Student: The target is a YggU family protein from Eurotiales: MSNPSSQLFRLIQNTATKHRHPKQISNKYSLQISCNVKPNASANREGIIAVGPEKVDVCVAAVPRDGEANAAVSRVFAQILKVPKSTVVVIRGLKSRDKTLCVSDLEIGSEGEEKFIQQVRQKLEEAVIKK

The starting minibinder is: MSKKDIEKFRRVAERAKRGEPTPKDAADFVNIAMDLLRDEEKQIKRYGFTKEEYEYLLRNAEKIDKEGLEGLIEHYEFLEWLLKKLEEYLRRNQ

Folding the sequences together gives this model.
Amino acid sequence: MSNPSSQLFRLIQNTATKHRHPKQISNKYSLQISCNVKPNASANREGIIAVGPEKVDVCVAAVPRDGEANAAVSRVFAQILKVPKSTVVVIRGLKSRDKTLCVSDLEIGSEGEEKFIQQVRQKLEEAVIKK
Amino acid sequence: MSKKDIEKFRRVAERAKRGEPTPKDAADFVNIAMDLLRDEEKQIKRYGFTKEEYEYLLRNAEKIDKEGLEGLIEHYEFLEWLLKKLEEYLRRNQ
């Protein structure tokens, strides 16, 4: 899909100062990932169900409170991507199982943004739990 | 909602007003808004919203959710309004 607002991944370069008047460009990035969250999964089967063209389907062993589901999603992705839990938060998805996850403090190296995104997709696809 | 949650929200509103909200501020906003919007009649009674105020809350929370960090910046006056409602609730229940 070529619609920017419906992209599975959005990589955003962080600025070192206020966005309107930046003094220098940071080497840090944030990655936004579109997810669909299934909060009523079996208690011991949290993980990625599928990587679709527009969303990652995530199953969490959720019980009831909305904040707990968001924390579970963040934990799943932090573990798979091998990043600190504190850098992974849900930033959108107010009244929806469709949520946007943000992974902060990323460095993408000299391979470029497209290669980095391909590597993230590969990690998520490799982590898909089997039935 | 706890006093600690309201203090987190106060910092979200302060950073948004300065044009400097973080992804964690957006996450804190989402969690607080989800709680407030989960059960309209319960929350209207609990926090003392009028029906019109609750609709204002819903409309602006949905705008911010669509706009991300820029939404927090653009709608900081709504964040301040909400903060006042939550602080009033806290005083009534102390």

Tutor: Every structure and every effect on binding here is computed by a prediction model, not measured.

Student: Round 1 makes L58I, A61Q and E62D in the binder's fourth helix, where the old residues only graze the target loop at L94 and K95. What happens?

Tutor: The modelled interface deteriorates sharply, leaving no reliable pose. Such light contacts don't explain the loss, and the starting design remains the running best.

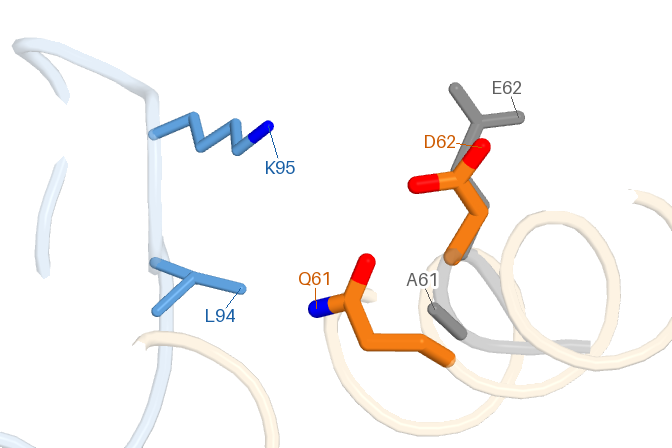
A61Q and E62D near target L94 and K95, with old side chains gray, new ones orange and target residues blue. Throughout, dashed lines are the polar contacts of just the one model drawn; the discussion ignores those that don't recur across predictions.

Student: Round 2 tries A27E, N31H and E70F. In the binder's second helix, A27 rests against target V89 and N31 hydrogen-bonds to target N70; binder E70 has no steady contact.

Tutor: Predicted binding is greatly reduced, and the model cannot place the binder confidently. A charged glutamate may suit the greasy valine poorly, or histidine may lose the hydrogen bond.

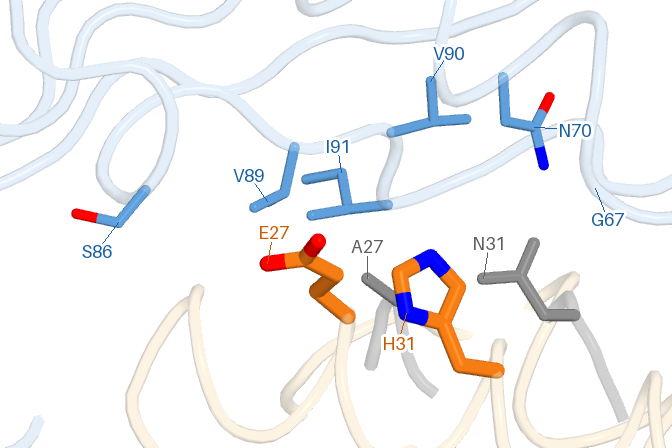
A27E and N31H with target N70, V89 and nearby residues.

Student: Round 3 combines A27M, M34H and L58E. A27 meets target V89, M34 lies against target D66 and L94, and L58 brushes target K95.

Tutor: By the model, this is much less likely to bind, with no settled pose. Methionine may crowd the alanine's spot, though any of the mutations could be responsible.

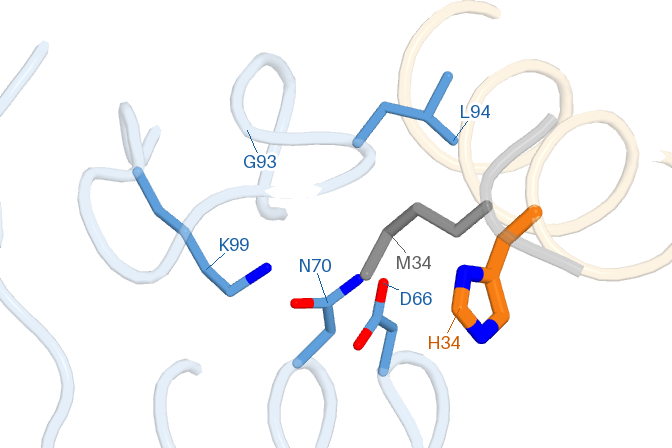
M34H with target D66, N70 and L94.

Student: What about round 4, with A26W, R38K and A61L? A26 sits against target I91, while R38 skims target D66 and A61 skims target L94.

Tutor: The modelled interface deteriorates badly, and no dependable pose emerges. Tryptophan plausibly cannot fit where alanine's methyl group meets the target strand, but it isn't tested alone.

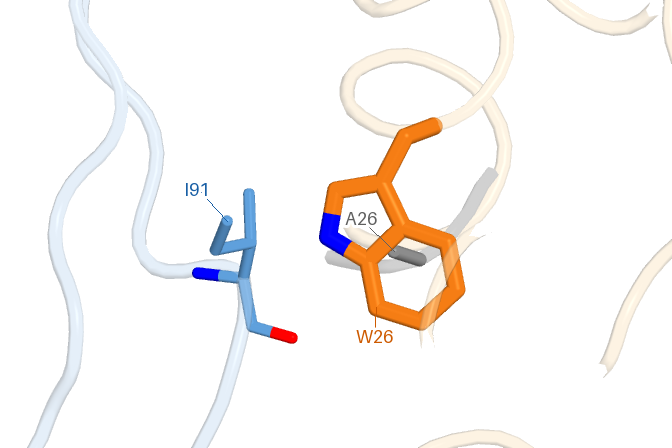
A26W beside target I91.

Student: Round 5 brings E20N, A33K and M34F. E20 has no steady partner, A33 touches target L94, and M34 touches target D66 and L94.

Tutor: Predicted binding falls steeply, and the binder's placement becomes uncertain. A long charged lysine and a rigid ring may be awkward neighbours for that leucine.

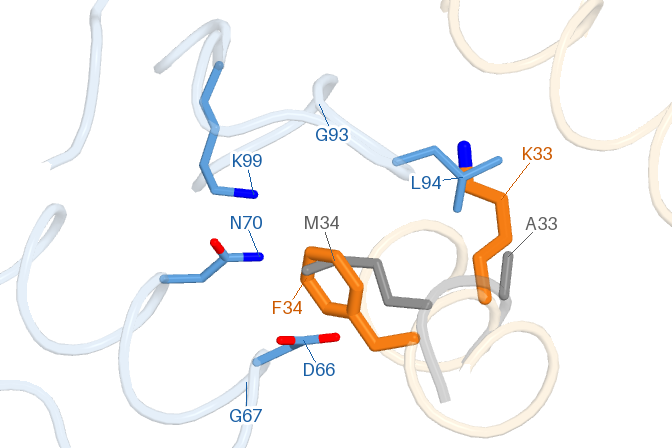
M34F and A33K, laid onto the earlier design's pose, near target D66 and L94.

Student: Round 6 is L37A, R38N and D65E. L37 leans on target L94 and K95, and R38 grazes target D66. Binder D65 contacts target R92 and L94 and hydrogen-bonds to the backbone of target G93 and L94.

Tutor: The model finds this far less likely to bind and offers no trustworthy pose. Alanine gives up hydrophobic surface, and glutamate's extra carbon may misplace the carboxylate that holds the loop.

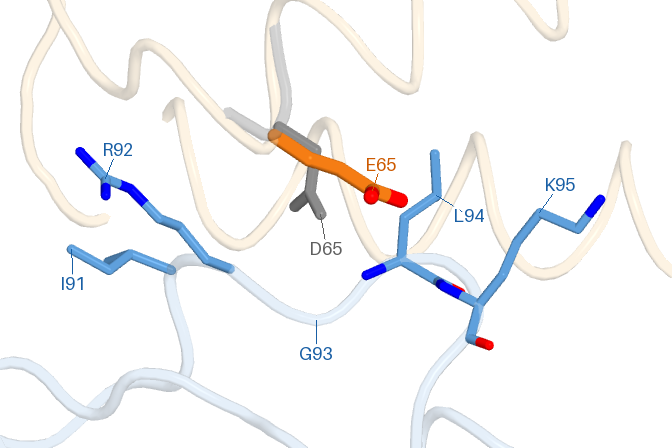
D65E, laid onto the earlier design's pose, near target R92, G93 and L94.

Student: Round 7 makes only K24H, in the second helix. The lysine has no steady contact with the target.

Tutor: Predicted binding is improved, and this becomes the running best. H24 hydrogen-bonds to the backbone of target S86 and rests on target V89. Its compact ring probably offers a polar group and a packing surface where the flexible lysine never settles.

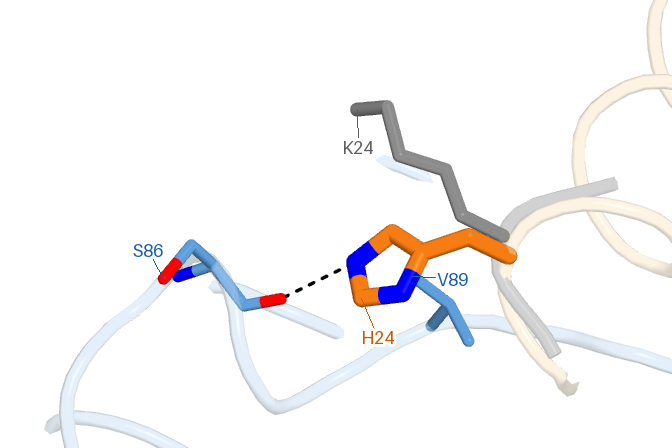
K24H with target S86 and V89.

Student: Round 8 tries V12I in the first helix, where the valine makes no lasting target contact.

Tutor: The modelled interface deteriorates greatly. Isoleucine makes no lasting contact either, so the contacts give no explanation. The extra carbon might disturb the binder's own packing.

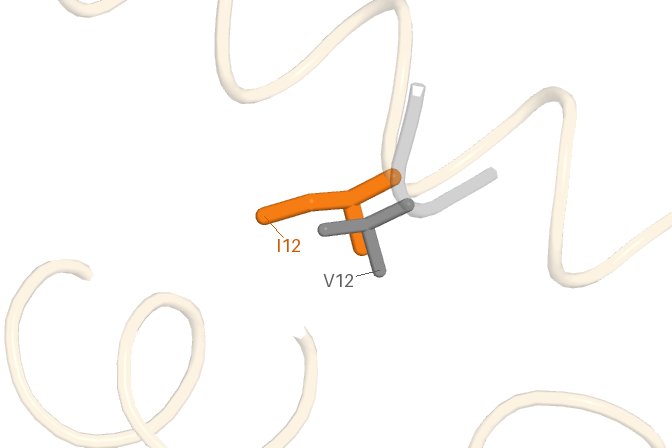
V12I, with no target residue close enough to be drawn.

Student: Round 9 has A27G, V30F and R38F. A27 sits on target V89, V30 lightly touches target N70, V90, I91, R92 and L94, and R38 lies near the like charge of target R65.

Tutor: Predicted binding is much reduced. F30 lies along the target from V90 to L94, but G27 only skims target V89 to I91, and F38 just reaches target D66. Glycine removes a methyl group and tends to loosen helices, which may outweigh any gain from the ring.

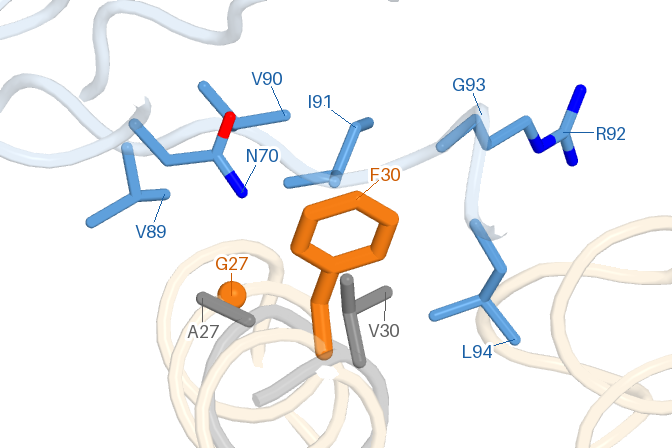
V30F and A27G with target N70 and V89 through L94.

Student: In round 10 come E20Q, H24N and D65I. E20 has no steady contact, H24 engages target S86 and V89, and D65 bonds to the backbone of target G93 and L94.

Tutor: This is far less likely to bind, by the model, which finds no convincing pose. Isoleucine's side chain cannot form hydrogen bonds, and losing the histidine ring may add to the cost.

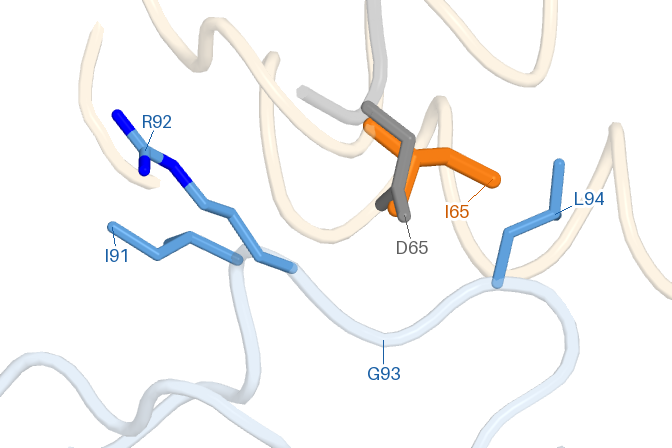
D65I, laid onto the earlier design's pose, near target G93 and L94.

Student: Round 11 tests E20I, M34L and K66E. E20 has no regular partner, M34 contacts target D66 and L94, and binder K66 has a backbone hydrogen bond with target R92.

Tutor: The modelled interface deteriorates. L34 and E66 keep those contacts and I20 gains none, while H24 slips off target V89. A subtle shift in the pose is possible, but the cause is unclear.

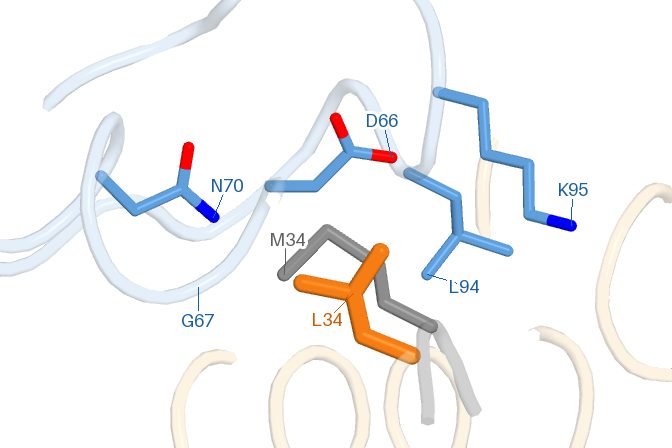
M34L with target D66, N70 and L94.

Student: Round 12 makes R18E, E62D and D65H. R18 has no steady contact, E62 brushes target L94 and K95, and D65 holds the backbone of target G93 and L94.

Tutor: Predicted binding drops sharply, with no reliable pose. Histidine probably cannot mimic a small carboxylate against that loop, although E62D also appears in the unsuccessful first round.

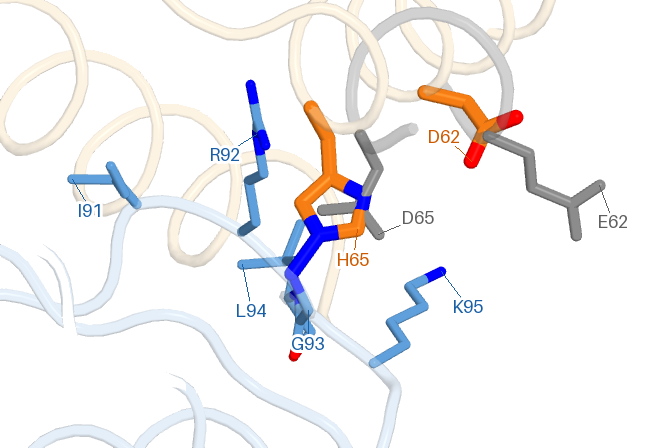
D65H and E62D with target R92 through K95.

Student: Round 13 introduces F9L, P23W and M34Q. F9 has no steady target contact, P23 touches target C102, and M34 lies against target D66 and L94.

Tutor: The modelled interface improves, and these mutations join K24H in the running best. W23 spreads over target Q32, I91 and C102. Q34 keeps methionine's contacts and adds hydrogen bonds to target N70 and the target L94 backbone, while L9 stays uninvolved. Binder L58 now meets target K95, though H24 leaves target V89 and A33 leaves target L94. A broad ring on the strands and an amide by the polar helix both look helpful, but the credit can't be divided.

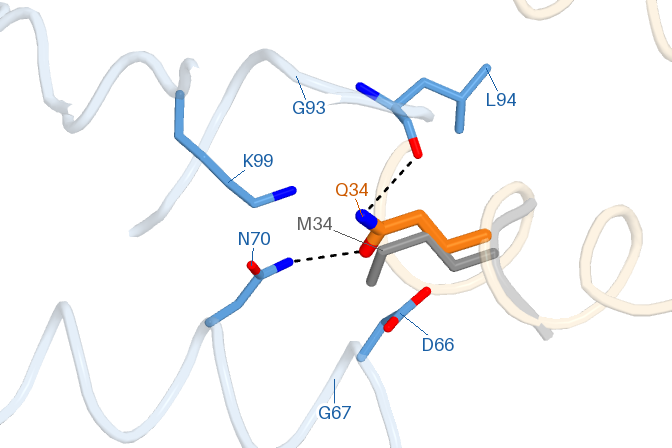
M34Q with target D66, N70 and L94.

Student: Round 14 is D65R alone. The aspartate nestles against target R92, G93 and L94, with hydrogen bonds involving the backbone.

Tutor: By the model, binding becomes much less likely, and no confident placement remains. This isolates position 65. Arginine is long, positive beside target R92, and unable to accept hydrogen bonds with its side chain, so the loop probably needs aspartate's short reach and acceptor oxygens.

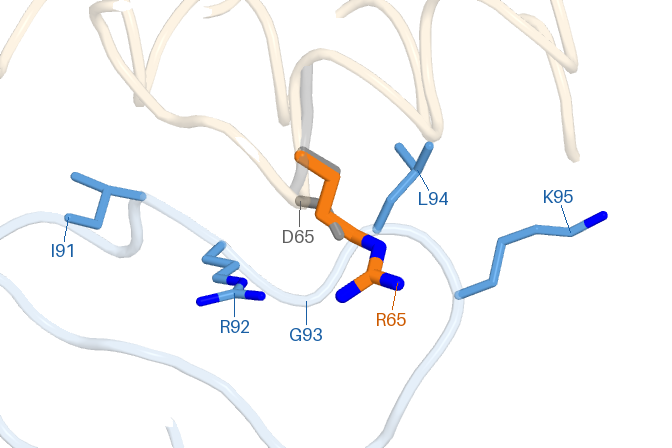
D65R, laid onto the earlier design's pose, near target R92, G93 and L94.

Student: Round 15 combines V30F, K66R and H75N. V30 now rests on target I91, K66 grazes target R92, and H75 has no steady contact.

Tutor: Predicted binding is improved, making this the running best. F30 covers target V90 through L94 and reaches target K99, while R66 still only grazes and N75 finds no partner. A33 regains target L94 as Q34 and L37 lose it. The ring likely fills space that valine leaves open. V30F also appears in round 9, so that loss may stem from its companions or the different background.

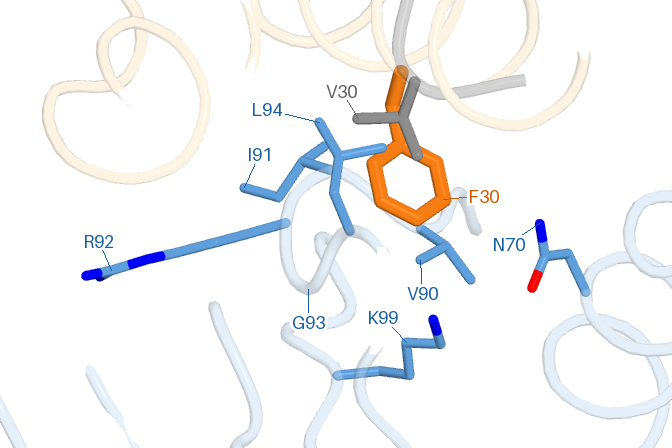
V30F with target V90 through L94 and K99.

Student: Round 16 tries F30R, A33V and D65S. F30 covers target V90 through L94 and K99, A33 touches target L94, and D65 grips target R92 through L94.

Tutor: The modelled interface deteriorates severely, with no credible pose. Arginine brings positive charge near target R92 and K99, and serine probably cannot reproduce aspartate's bonds, so both sites may suffer together.

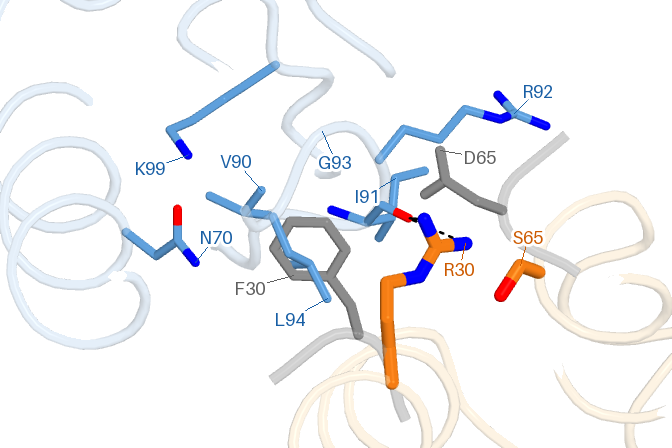
F30R and D65S with target V90 through L94 and K99.

Student: Round 17 makes E55K in the fourth helix, where the glutamate has no steady target contact.

Tutor: Predicted binding is essentially unchanged, so the running best keeps E55. Lysine finds no partner either, suggesting that charge here matters little.

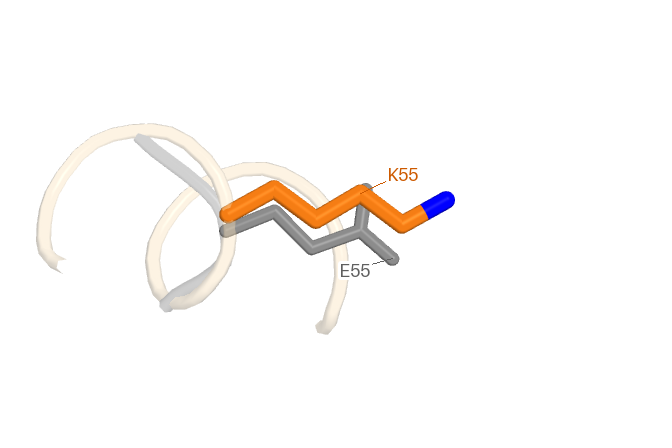
E55K, with no target residue near enough to be drawn.

Student: Round 18 has E20P, F30V and R66K. E20 lacks a steady contact, F30 spans target V90 through L94 and K99, and R66 skims target R92.

Tutor: The model rates this less likely to bind. V30 only brushes the surface the ring covered. P20 grazes target K18, binder K66 forms a backbone hydrogen bond with target R92, and Q34 and L37 return to target L94. These gains apparently don't make up for the lost ring.

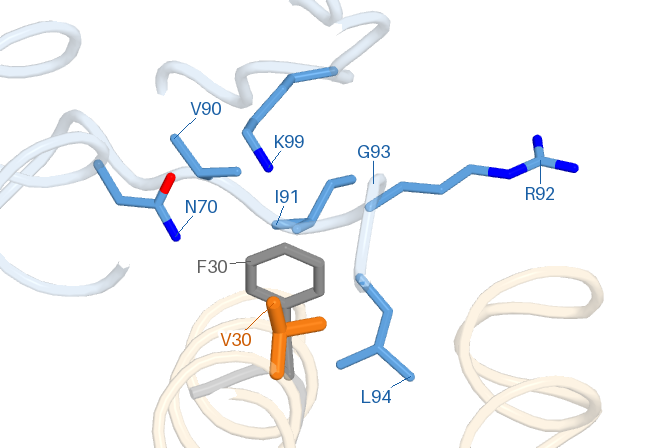
F30V with target N70, V90 through L94 and K99.

Student: Round 19 changes only F30Q, replacing the ring that lies on target V90 through L94 and K99.

Tutor: Predicted binding is reduced. Q30 contacts target R92 and L94 and hydrogen-bonds to the latter's backbone, and L37 regains target L94. Yet the packing on target V90, I91, G93 and K99 is gone, which suggests broad hydrophobic cover matters more here than an added hydrogen bond.

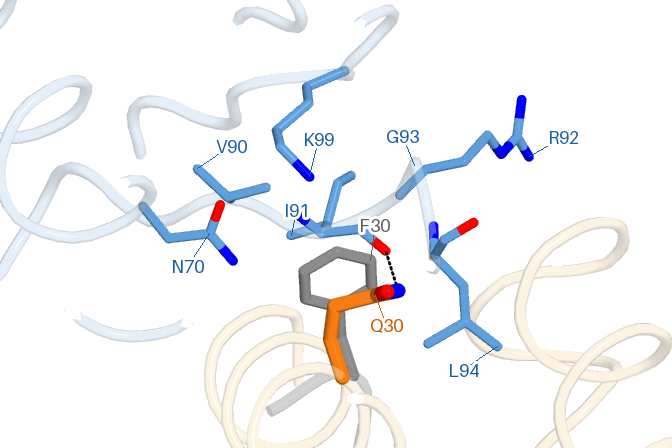
F30Q with target V90 through L94 and K99.

Student: Which design is best overall?

Tutor: The one from round 15, carrying F9L, P23W, K24H, V30F, M34Q, K66R and H75N. Its modelled interface is confident and greatly improved over the start: MSKKDIEKLRRVAERAKRGEPTWHDAADFFNIAQDLLRDEEKQIKRYGFTKEEYEYLLRNAEKIDREGLEGLIENYEFLEWLLKKLEEYLRRNQ

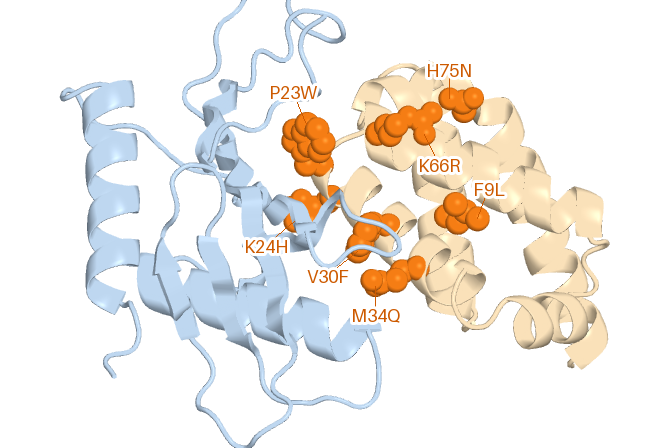
The final complex, with the target pale blue, the binder pale orange and side chains that differ from the start as orange spheres.

Student: So what does this target want from a binder?

Tutor: The predictions favor a helix laid along the target's V89 to R92 strand and the following loop. Phenylalanine at binder position 30 covers that stretch, and tryptophan at 23 reaches target Q32, I91 and C102. Alanines at 26, 27 and 33 sit against target I91, V89 and L94, respectively. Glutamine at 34 bonds to target N70, and aspartate at 65, from another helix, holds the backbone of target G93 and L94. Histidine at 24 helps when introduced, though its packing doesn't persist.

The predictions argue against replacing D65 or trading F30 for something smaller or polar. Changing those alanines also looks risky, although it is only tried alongside other mutations. Even away from the interface, a change as mild as V12I can greatly reduce predicted binding.